# Mutating a minibinder against a PaaI family thioesterase

The binder covers two neighbouring parts of a PaaI family thioesterase from Alphaproteobacteria: a helical patch of aromatic and small residues, and a set of strands that mixes hydrophobic side chains with polar and charged ones. All structures and outcomes here are predictions, with no affinity measurements behind them.

Target sequence: MGEVNLPAERLAAFLARTPYVAFLGMKAELAGDEMTAVLPFSPHLIGNTLLPALHGGVLGAFMEMTALAQLAVLTGQPRPAKTIDVTIDYLRPGRAMATYARAEVKKAGRRISSVHVEAWQEARAKPVAAIRGHFLMQGEG

Starting binder, 86 residues in three helices: GRVEFYMEARGFYFDPDDEFFDPDTPLGRVSREVYEEARRRIEEVVERLGGNLPDEEYAMIVAQVYFYVRQLYRDRLREALREEEQ

Predicted starting complex, target first:
Amino acid sequence: MGEVNLPAERLAAFLARTPYVAFLGMKAELAGDEMTAVLPFSPHLIGNTLLPALHGGVLGAFMEMTALAQLAVLTGQPRPAKTIDVTIDYLRPGRAMATYARAEVKKAGRRISSVHVEAWQEARAKPVAAIRGHFLMQGEG
Amino acid sequence: GRVEFYMEARGFYFDPDDEFFDPDTPLGRVSREVYEEARRRIEEVVERLGGNLPDEEYAMIVAQVYFYVRQLYRDRLREALREEEQ
């Protein structure tokens, strides 16, 4: 565990050391301990027909990375948590525009954490998708 | 290969020293199955498409398939988690 890690430094480190964040084009901003993730629109995020099923795995991945980032900000653990399982709810059609997300840590256990994430586009009160998941916390490494 | 590279970039790699893949635990055993099934399916998709895809296409394929496979194994993952908490 780093001894002098501000929440913003923890977020920057997570984003820098998690190459998949760059592949998604995901960004994040922090106000205090409250993080808002941003997934800018890019054509490659929509209309991908190369998979067996496109069940919003992009939104799922974005929300999953949001959860991992939030856990990194909250706990300061040097290794990112690992996703055990997630359940995704698709609430409204996702459109070709930027998407935002926020995570709520429901339980911050020493080994297992429970995190909920909602994603929205135009209004936070009208989320397009949500996940609920369990994450294996990685100790000092 | 590129499939494994993009799985590793997302943190989906096999590491025998990682608790997530410990074969002596219920979670580790199921997690190994999830990893192998996801890798197999991703490789099949990439092969069917001729390989040599742009980086963003690989990243998207990995994200979609791995998420789908975890959904297929969701009940087994949750049961394994409960067994380890008990």
């Amino acid at each position: 565990m780093g001894e002098v890690n501000l929440p913003a430094e923890r977020l920057a480190a997570f984003l820098a050391r998690t190459p998949y964040v760059a592949f998604l084009g995901m960004k994040a901003e922090l106000a205090g301990d409250e993080m808002t993730a941003v997934l800018p629109f890019s054509p490659h995020l929509i209309g991908n027909t190369l998979l067996p099923a496109l069940h919003g795995g992009v939104l799922g991945a974005f929300m999953e990375m949001t959860a991992l980032a939030q856990l990194a900000v909250l706990t300061g653990q040097p290794r990112p948590a690992k996703t055990i399982d997630v359940t995704i709810d698709y609430l409204r059609p996702g459109r070709a525009m930027a998407t935002y997300a926020r995570a709520e840590v429901k339980k911050a256990g020493r080994r297992i954490s429970s995190v909920h994430v909602e994603a929205w586009q135009e209004a936070r009160a009208k989320p397009v998708a949500a996940i609920r998941g369990h994450f294996l916390m990685q100790g000092e490494g | 290969g590129r499939v494994e590279f993009y799985m590793e970039a997302r943190g989906f790699y096999f590491d025998p020293d990682d608790e997530f893949f410990d074969p002596d635990t219920p979670l580790g055993r199921v997690s190994r199955e999830v990893y192998e099934e996801a890798r197999r399916r991703i490789e099949e998709v990439v092969e069917r498409l001729g390989g040599n895809l742009p980086d963003e296409e690989y990243a998207m394929i990995v994200a979609q398939v791995y998420f789908y496979v975890r959904q297929l194994y969701r009940d087994r993952l949750r049961e394994a988690l409960r067994e380890e908490e008990q």

Each step mutates the incumbent, the best design so far, and is compared with it. Target residues are labelled as such; all others belong to the binder.

## Step 1: L27E/Q71W/E85L

L27, in helix 2, rests on target I84. In helix 3, Q71 grazes target V86 and T87, and E85 grazes target I112. The variant ranks far lower and cannot be placed reliably on the target. A charge against isoleucine or the bulk of tryptophan could be responsible, but the effects are not separated.

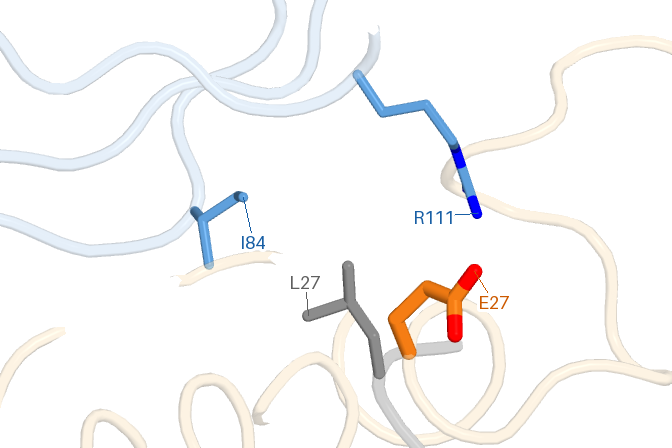
L27E near target I84 and R111, with the old side chain in gray, the new one in orange and target residues in blue. The close-ups each come from a single predicted structure, whose polar contacts are dashed; the description keeps to bonds found in a majority of the models.

## Step 2: E57N/E85Y

These helix 3 glutamates make only glancing contacts, E57 with target N48 and L50, and E85 with target I112. The ranking is essentially unchanged, so the starting design stays. Y85 lies against target R111 and I112, and M60 reaches target F23, but Y6 and L49 lose their contacts. Gains and losses may cancel.

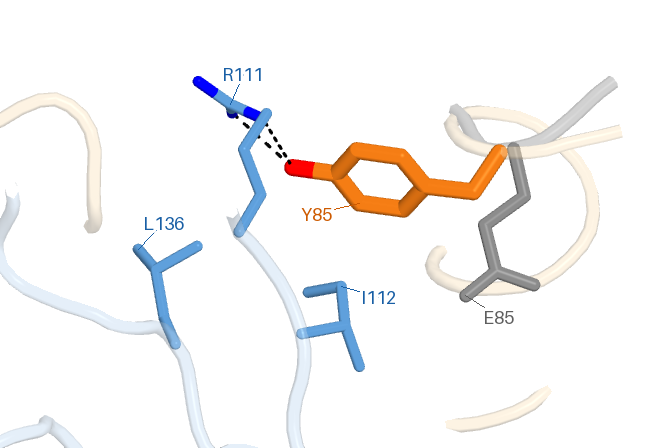
E85Y beside target R111, I112 and L136.

## Step 3: Q64E/F67L

Midway along helix 3, Q64 sits on target G57, while F67 covers target G60, V86 and I88. The predicted effect is strongly negative, and no dependable complex emerges. Burying a carboxylate may be costly, and leucine may leave space that the ring fills.

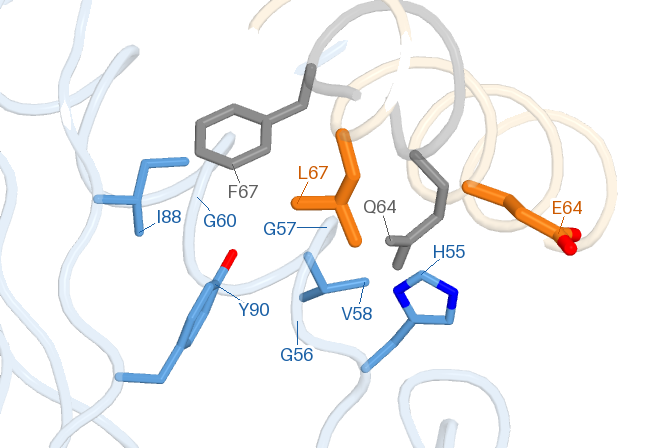
Q64E and F67L among target H55, G57, G60 and I88.

## Step 4: Q64L/E84D

Q64, on target G57, becomes hydrophobic, and E84, which forms a salt bridge with target R111, is shortened. The variant is predicted to bind about as well and is not adopted. L64 meets target L51, D84 keeps the bridge, and A9 gains a backbone hydrogen bond to target Y20. The glutamine amide thus appears dispensable here.

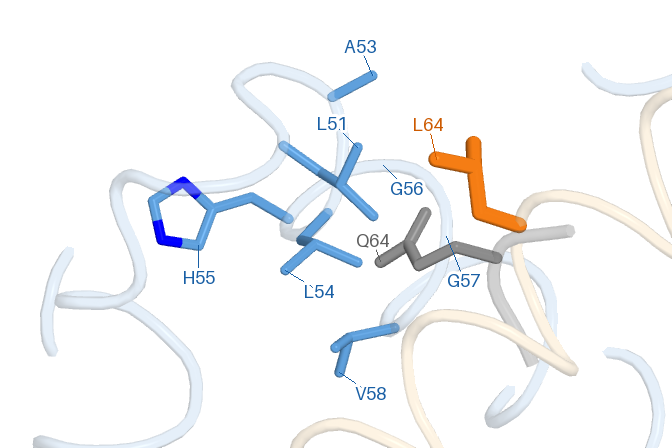
Q64L near target L51, H55 and G57.

## Step 5: A38I/E56L

A38, in helix 2, has no lasting target contact; E56, early in helix 3, leans on target H44. The pair ranks higher and is carried forward.

L56 keeps the histidine contact, and I38 stays off the target. Y66 now packs against and hydrogen bonds to target E64, and A9 bonds to the backbone of target Y20, while R70 loses its salt bridge and L49 its contact. Leucine may suit the histidine ring better, or isoleucine may firm up the binder's fold.

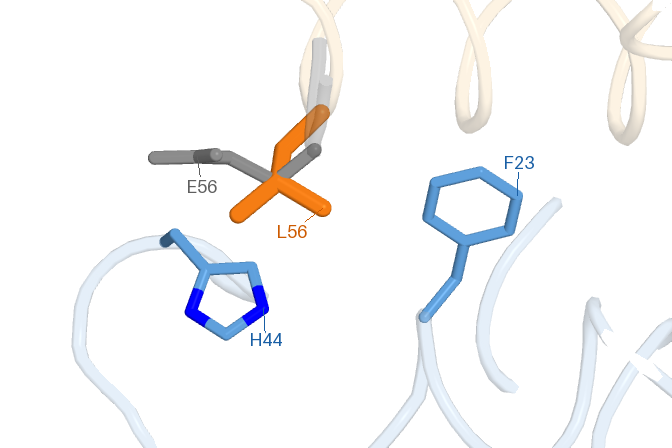
E56L beside target F23 and H44.

## Step 6: D18W/Q64N/Q71Y

In the incumbent, loop residue D18 forms salt bridges with target R79 and K82 and a hydrogen bond with target Q138. Q64 bonds to target H55, and Q71 contacts target V86 and I88, bonding to the latter's backbone. The triple mutant is predicted to bind worse.

W18 touches both basic residues without complementing their charge, N64 bonds to the backbone of target G57 instead, and Y71 disengages. Lost polar interactions plausibly account for the decline.

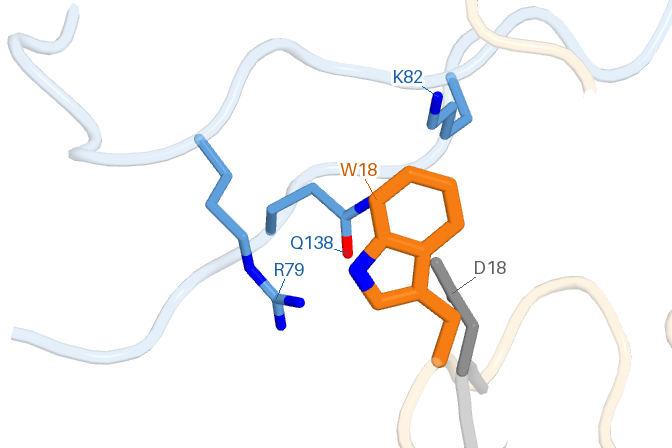
D18W with target R79, K82 and Q138.

## Step 7: Y6M/R10Y/P26A

In helix 1, Y6 touches target F23, while R10 lies on target Y20 and A61 and pairs with target E64. P26, in helix 2, has no steady target partner. The predicted effect is large and positive, and all three mutations enter the incumbent.

Y10 keeps the arginine's neighbours, exchanges the salt bridge for a hydrogen bond, and adds packing on target E64 and M65. M6 still touches target F23, and A26 remains off the interface. A ring that covers more surface while retaining a polar tip is the likeliest explanation, although this step does not isolate it.

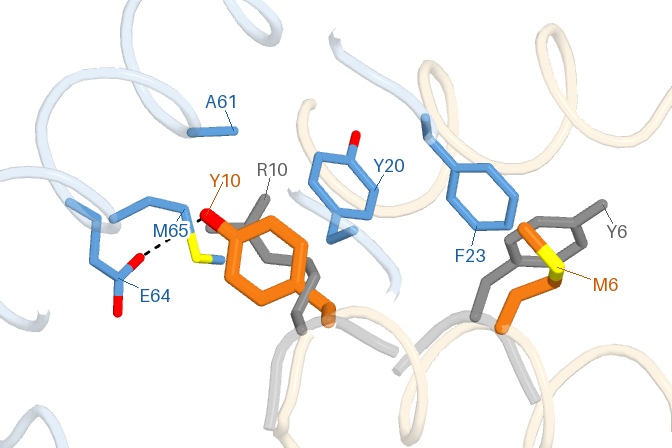
R10Y and Y6M with target Y20, F23, A61, E64 and M65.

## Step 8: Y10R/F20Y/Y66N

Y10 and Y66 both pack against and hydrogen bond to target E64. Loop residue F20 lies across target K82, T83, I84 and L136. This combination ranks lower.

R10 restores the salt bridge but covers less of the helical patch, and N66 hardly reaches target E64. Binder Y20 bonds to the backbone of target T83 but leaves target I84. The new polar links apparently do not repay the lost packing.

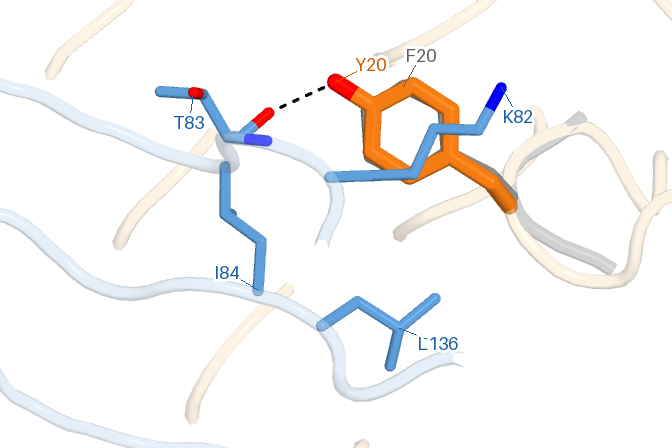
F20Y against target K82, T83, I84 and L136.

## Step 9: D24N/E57I

Neither D24, in a loop, nor E57, in helix 3, contacts the target consistently. Replacing both acids has a negative predicted effect. The new side chains also find no partner, and A9 loses touch with target F23. The contacts offer no clear explanation.

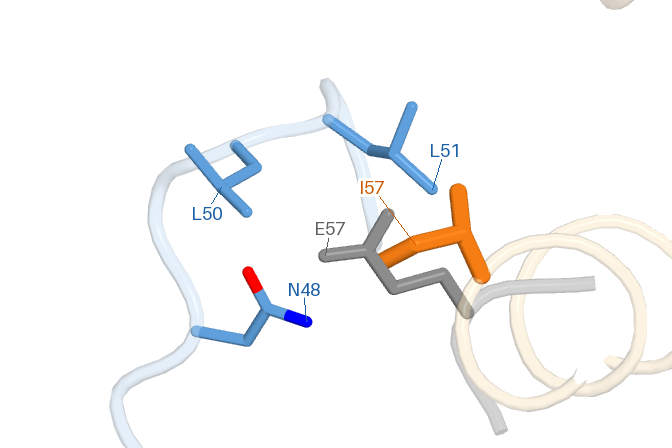
E57I near target N48, L50 and L51.

## Step 10: E43Y/F67L

E43, in helix 2, is off the interface, whereas F67 spans target G60, A61, E64, V86 and I88. The mutant is predicted to bind worse. Y43 gains no contact, L67 only skims the surface, and R70 loses a bond to the backbone of target I84. As in step 3, leucine seems too small to bridge the target's helix and strand.

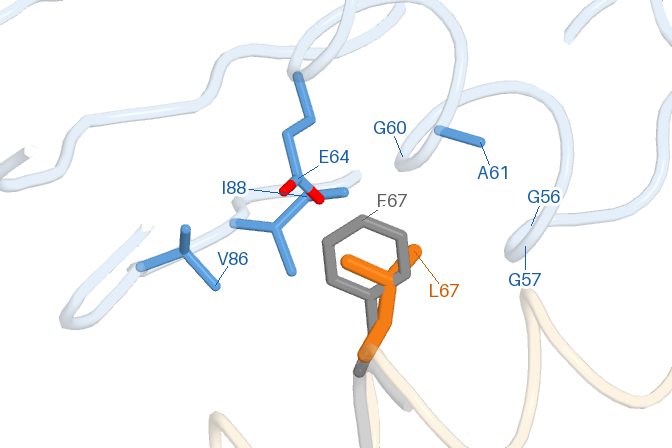
F67L among target G60, A61, E64, V86 and I88.

## Step 11: A9M/A59D

A9 in helix 1 nestles against target P19 and F23, and A59 in helix 3 against target Y20 and F23. Both use their backbones to hydrogen bond to target Y20. The design ranks much lower, with no trustworthy binding pose. Such a close approach probably leaves little room for methionine, or little water for aspartate's charge.

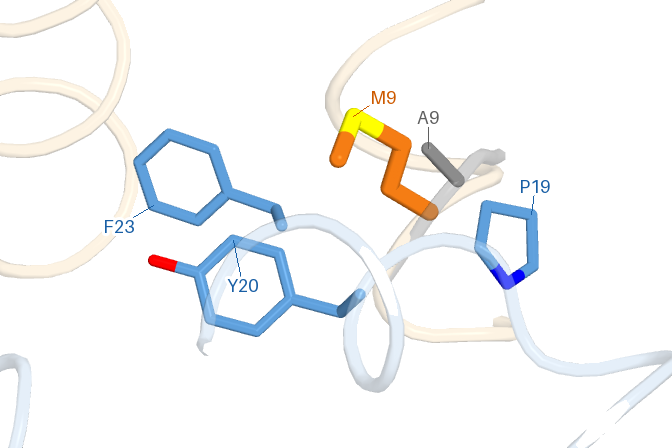
A9M beside target P19, Y20 and F23.

## Step 12: R74Q/E85Y

Along helix 3, R74 now only brushes target D85, V86 and T87, and E85 brushes target I112. The variant is predicted to bind better and becomes the incumbent.

Q74 hydrogen bonds to target T87, and Y85 covers target R111, I112 and L136. The shorter amide may fit the threonine better, while the ring shields hydrophobic surface. E85Y brings no net gain in step 2, which hints at a role for Q74, but its companion mutation and background differ there.

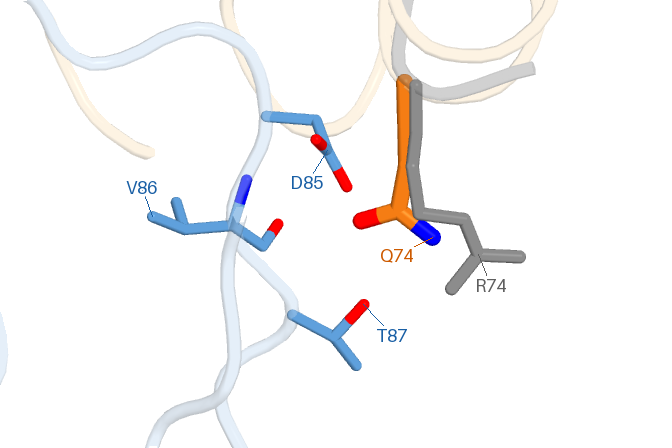
R74Q with target D85, V86 and T87.

## Step 13: A59W/R70S

A59 abuts target Y20 and F23; farther along helix 3, R70 hydrogen bonds to the backbone of target T83 and I84. A strongly negative effect is predicted. W59 keeps the alanine's contacts and adds target P19, but M6 leaves target F23, and S70 loses the target altogether. Crowding by tryptophan and serine's short reach could both contribute.

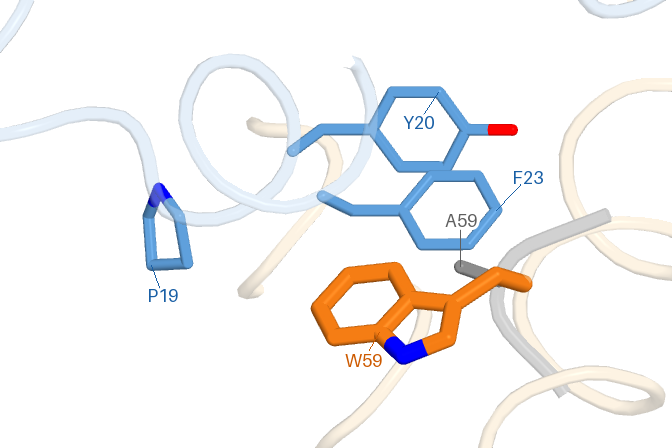
A59W against target P19, Y20 and F23.

## Step 14: F20S/L27N/L77Y

F20, L27 and L77 converge on target I84 from the loop, helix 2 and helix 3, with F20 also covering target K82, T83 and L136. The variant ranks far lower, and its placement is uncertain. Two small polar residues and a bulkier tyrosine probably dismantle this hydrophobic cluster.

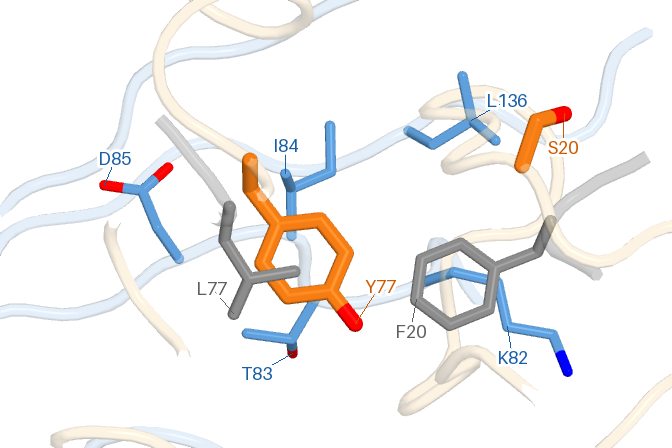
F20S and L77Y, laid onto the earlier design's pose, near target K82, T83, I84, D85 and L136.

## Step 15: A59T/L81H

A59 faces target Y20 and F23, while L81, late in helix 3, contacts target I84, I112 and H134. The pair is predicted to bind much worse. Both replacements keep the same partners, so the contacts explain little, though L56 slips off target F23. Branched threonine may fit a tight helical site poorly, and histidine may be too polar between the isoleucines.

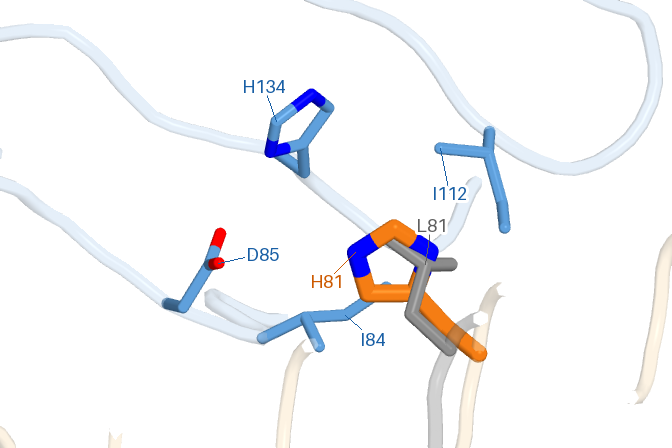
L81H among target I84, D85, I112 and H134.

## Step 16: Y10I/Q64M

Y10 covers target Y20, A61, E64 and M65, and Q64 rests on target H55. Mutating them gives a large negative predicted effect. I10 retains only target Y20, and M64 makes faint contacts. Since position 64 accepts leucine in step 4, losing the tyrosine's ring and hydrogen bond is the more likely cause.

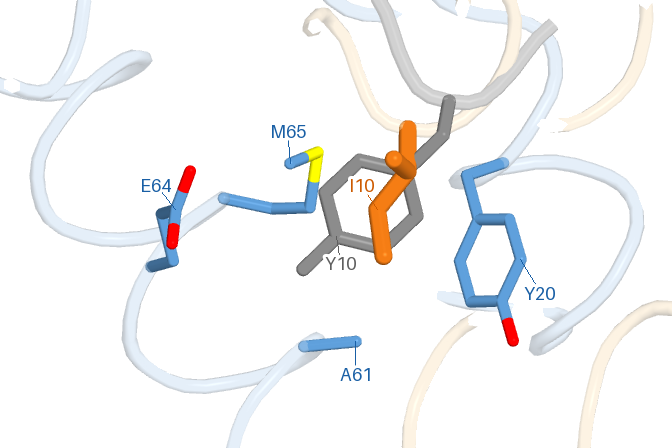
Y10I with target Y20, A61, E64 and M65.

## Step 17: A9V/D18E/Q74M

A9 touches target P19 and bonds to the backbone of target Y20. D18 engages target K82 and Q138, and Q74 bonds to target T87. The result ranks far lower than the incumbent.

V9 keeps the backbone bond but shifts onto target Y20 and F23, while M6 loses its contact. E18 pairs with target R79 and K82 but gives up target Q138, and M74 cannot replace the amide's hydrogen bond. Crowding at position 9 and the missing bonds are plausible causes.

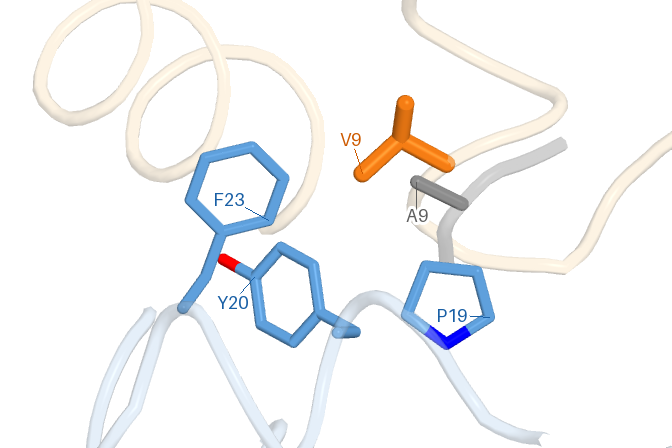
A9V beside target P19, Y20 and F23.

## The design carrying Y6M/R10Y/P26A/A38I/E56L/R74Q/E85Y

The best design overall comes from step 12 and includes the mutations of steps 5 and 7. It is predicted to bind far better than the start, with a confidently modelled interface.

Final sequence: GRVEFMMEAYGFYFDPDDEFFDPDTALGRVSREVYEEIRRRIEEVVERLGGNLPDLEYAMIVAQVYFYVRQLYQDRLREALREEYQ

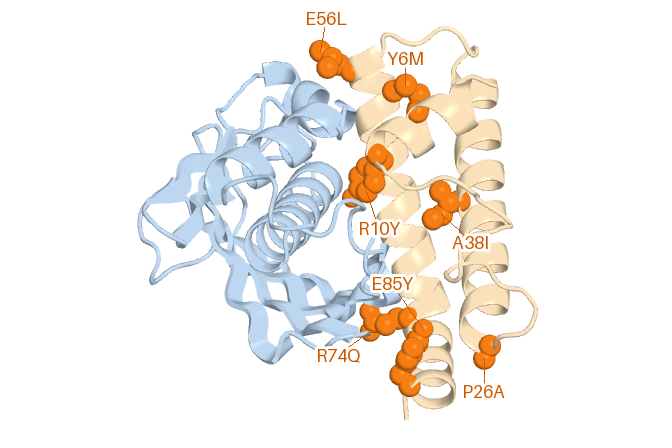
The final complex, with the target in pale blue, the binder in pale orange and side chains that differ from the start as orange spheres.

On the target's helical patch, the predictions favor aromatic side chains: Y10 and Y66, which both pack on and hydrogen bond to target E64, and F67, which reaches across to the strand. They favor alanine at positions 9 and 59, where the binder's backbone approaches target Y20, with hydrophobic M6 and L56 beside target F23.

On the strands, they favor F20, L27, L77 and L81 as a hydrophobic cluster around target I84, with Y85 alongside. Polar residues border this cluster: D18 for target K82, R70 for the strand backbone, and Q74 for target T87.

Most of these preferences are inferred from combined mutations. With that limit, the predictions argue against enlarging positions 9 and 59, removing the rings at 10 and 67, and placing polar side chains against target I84.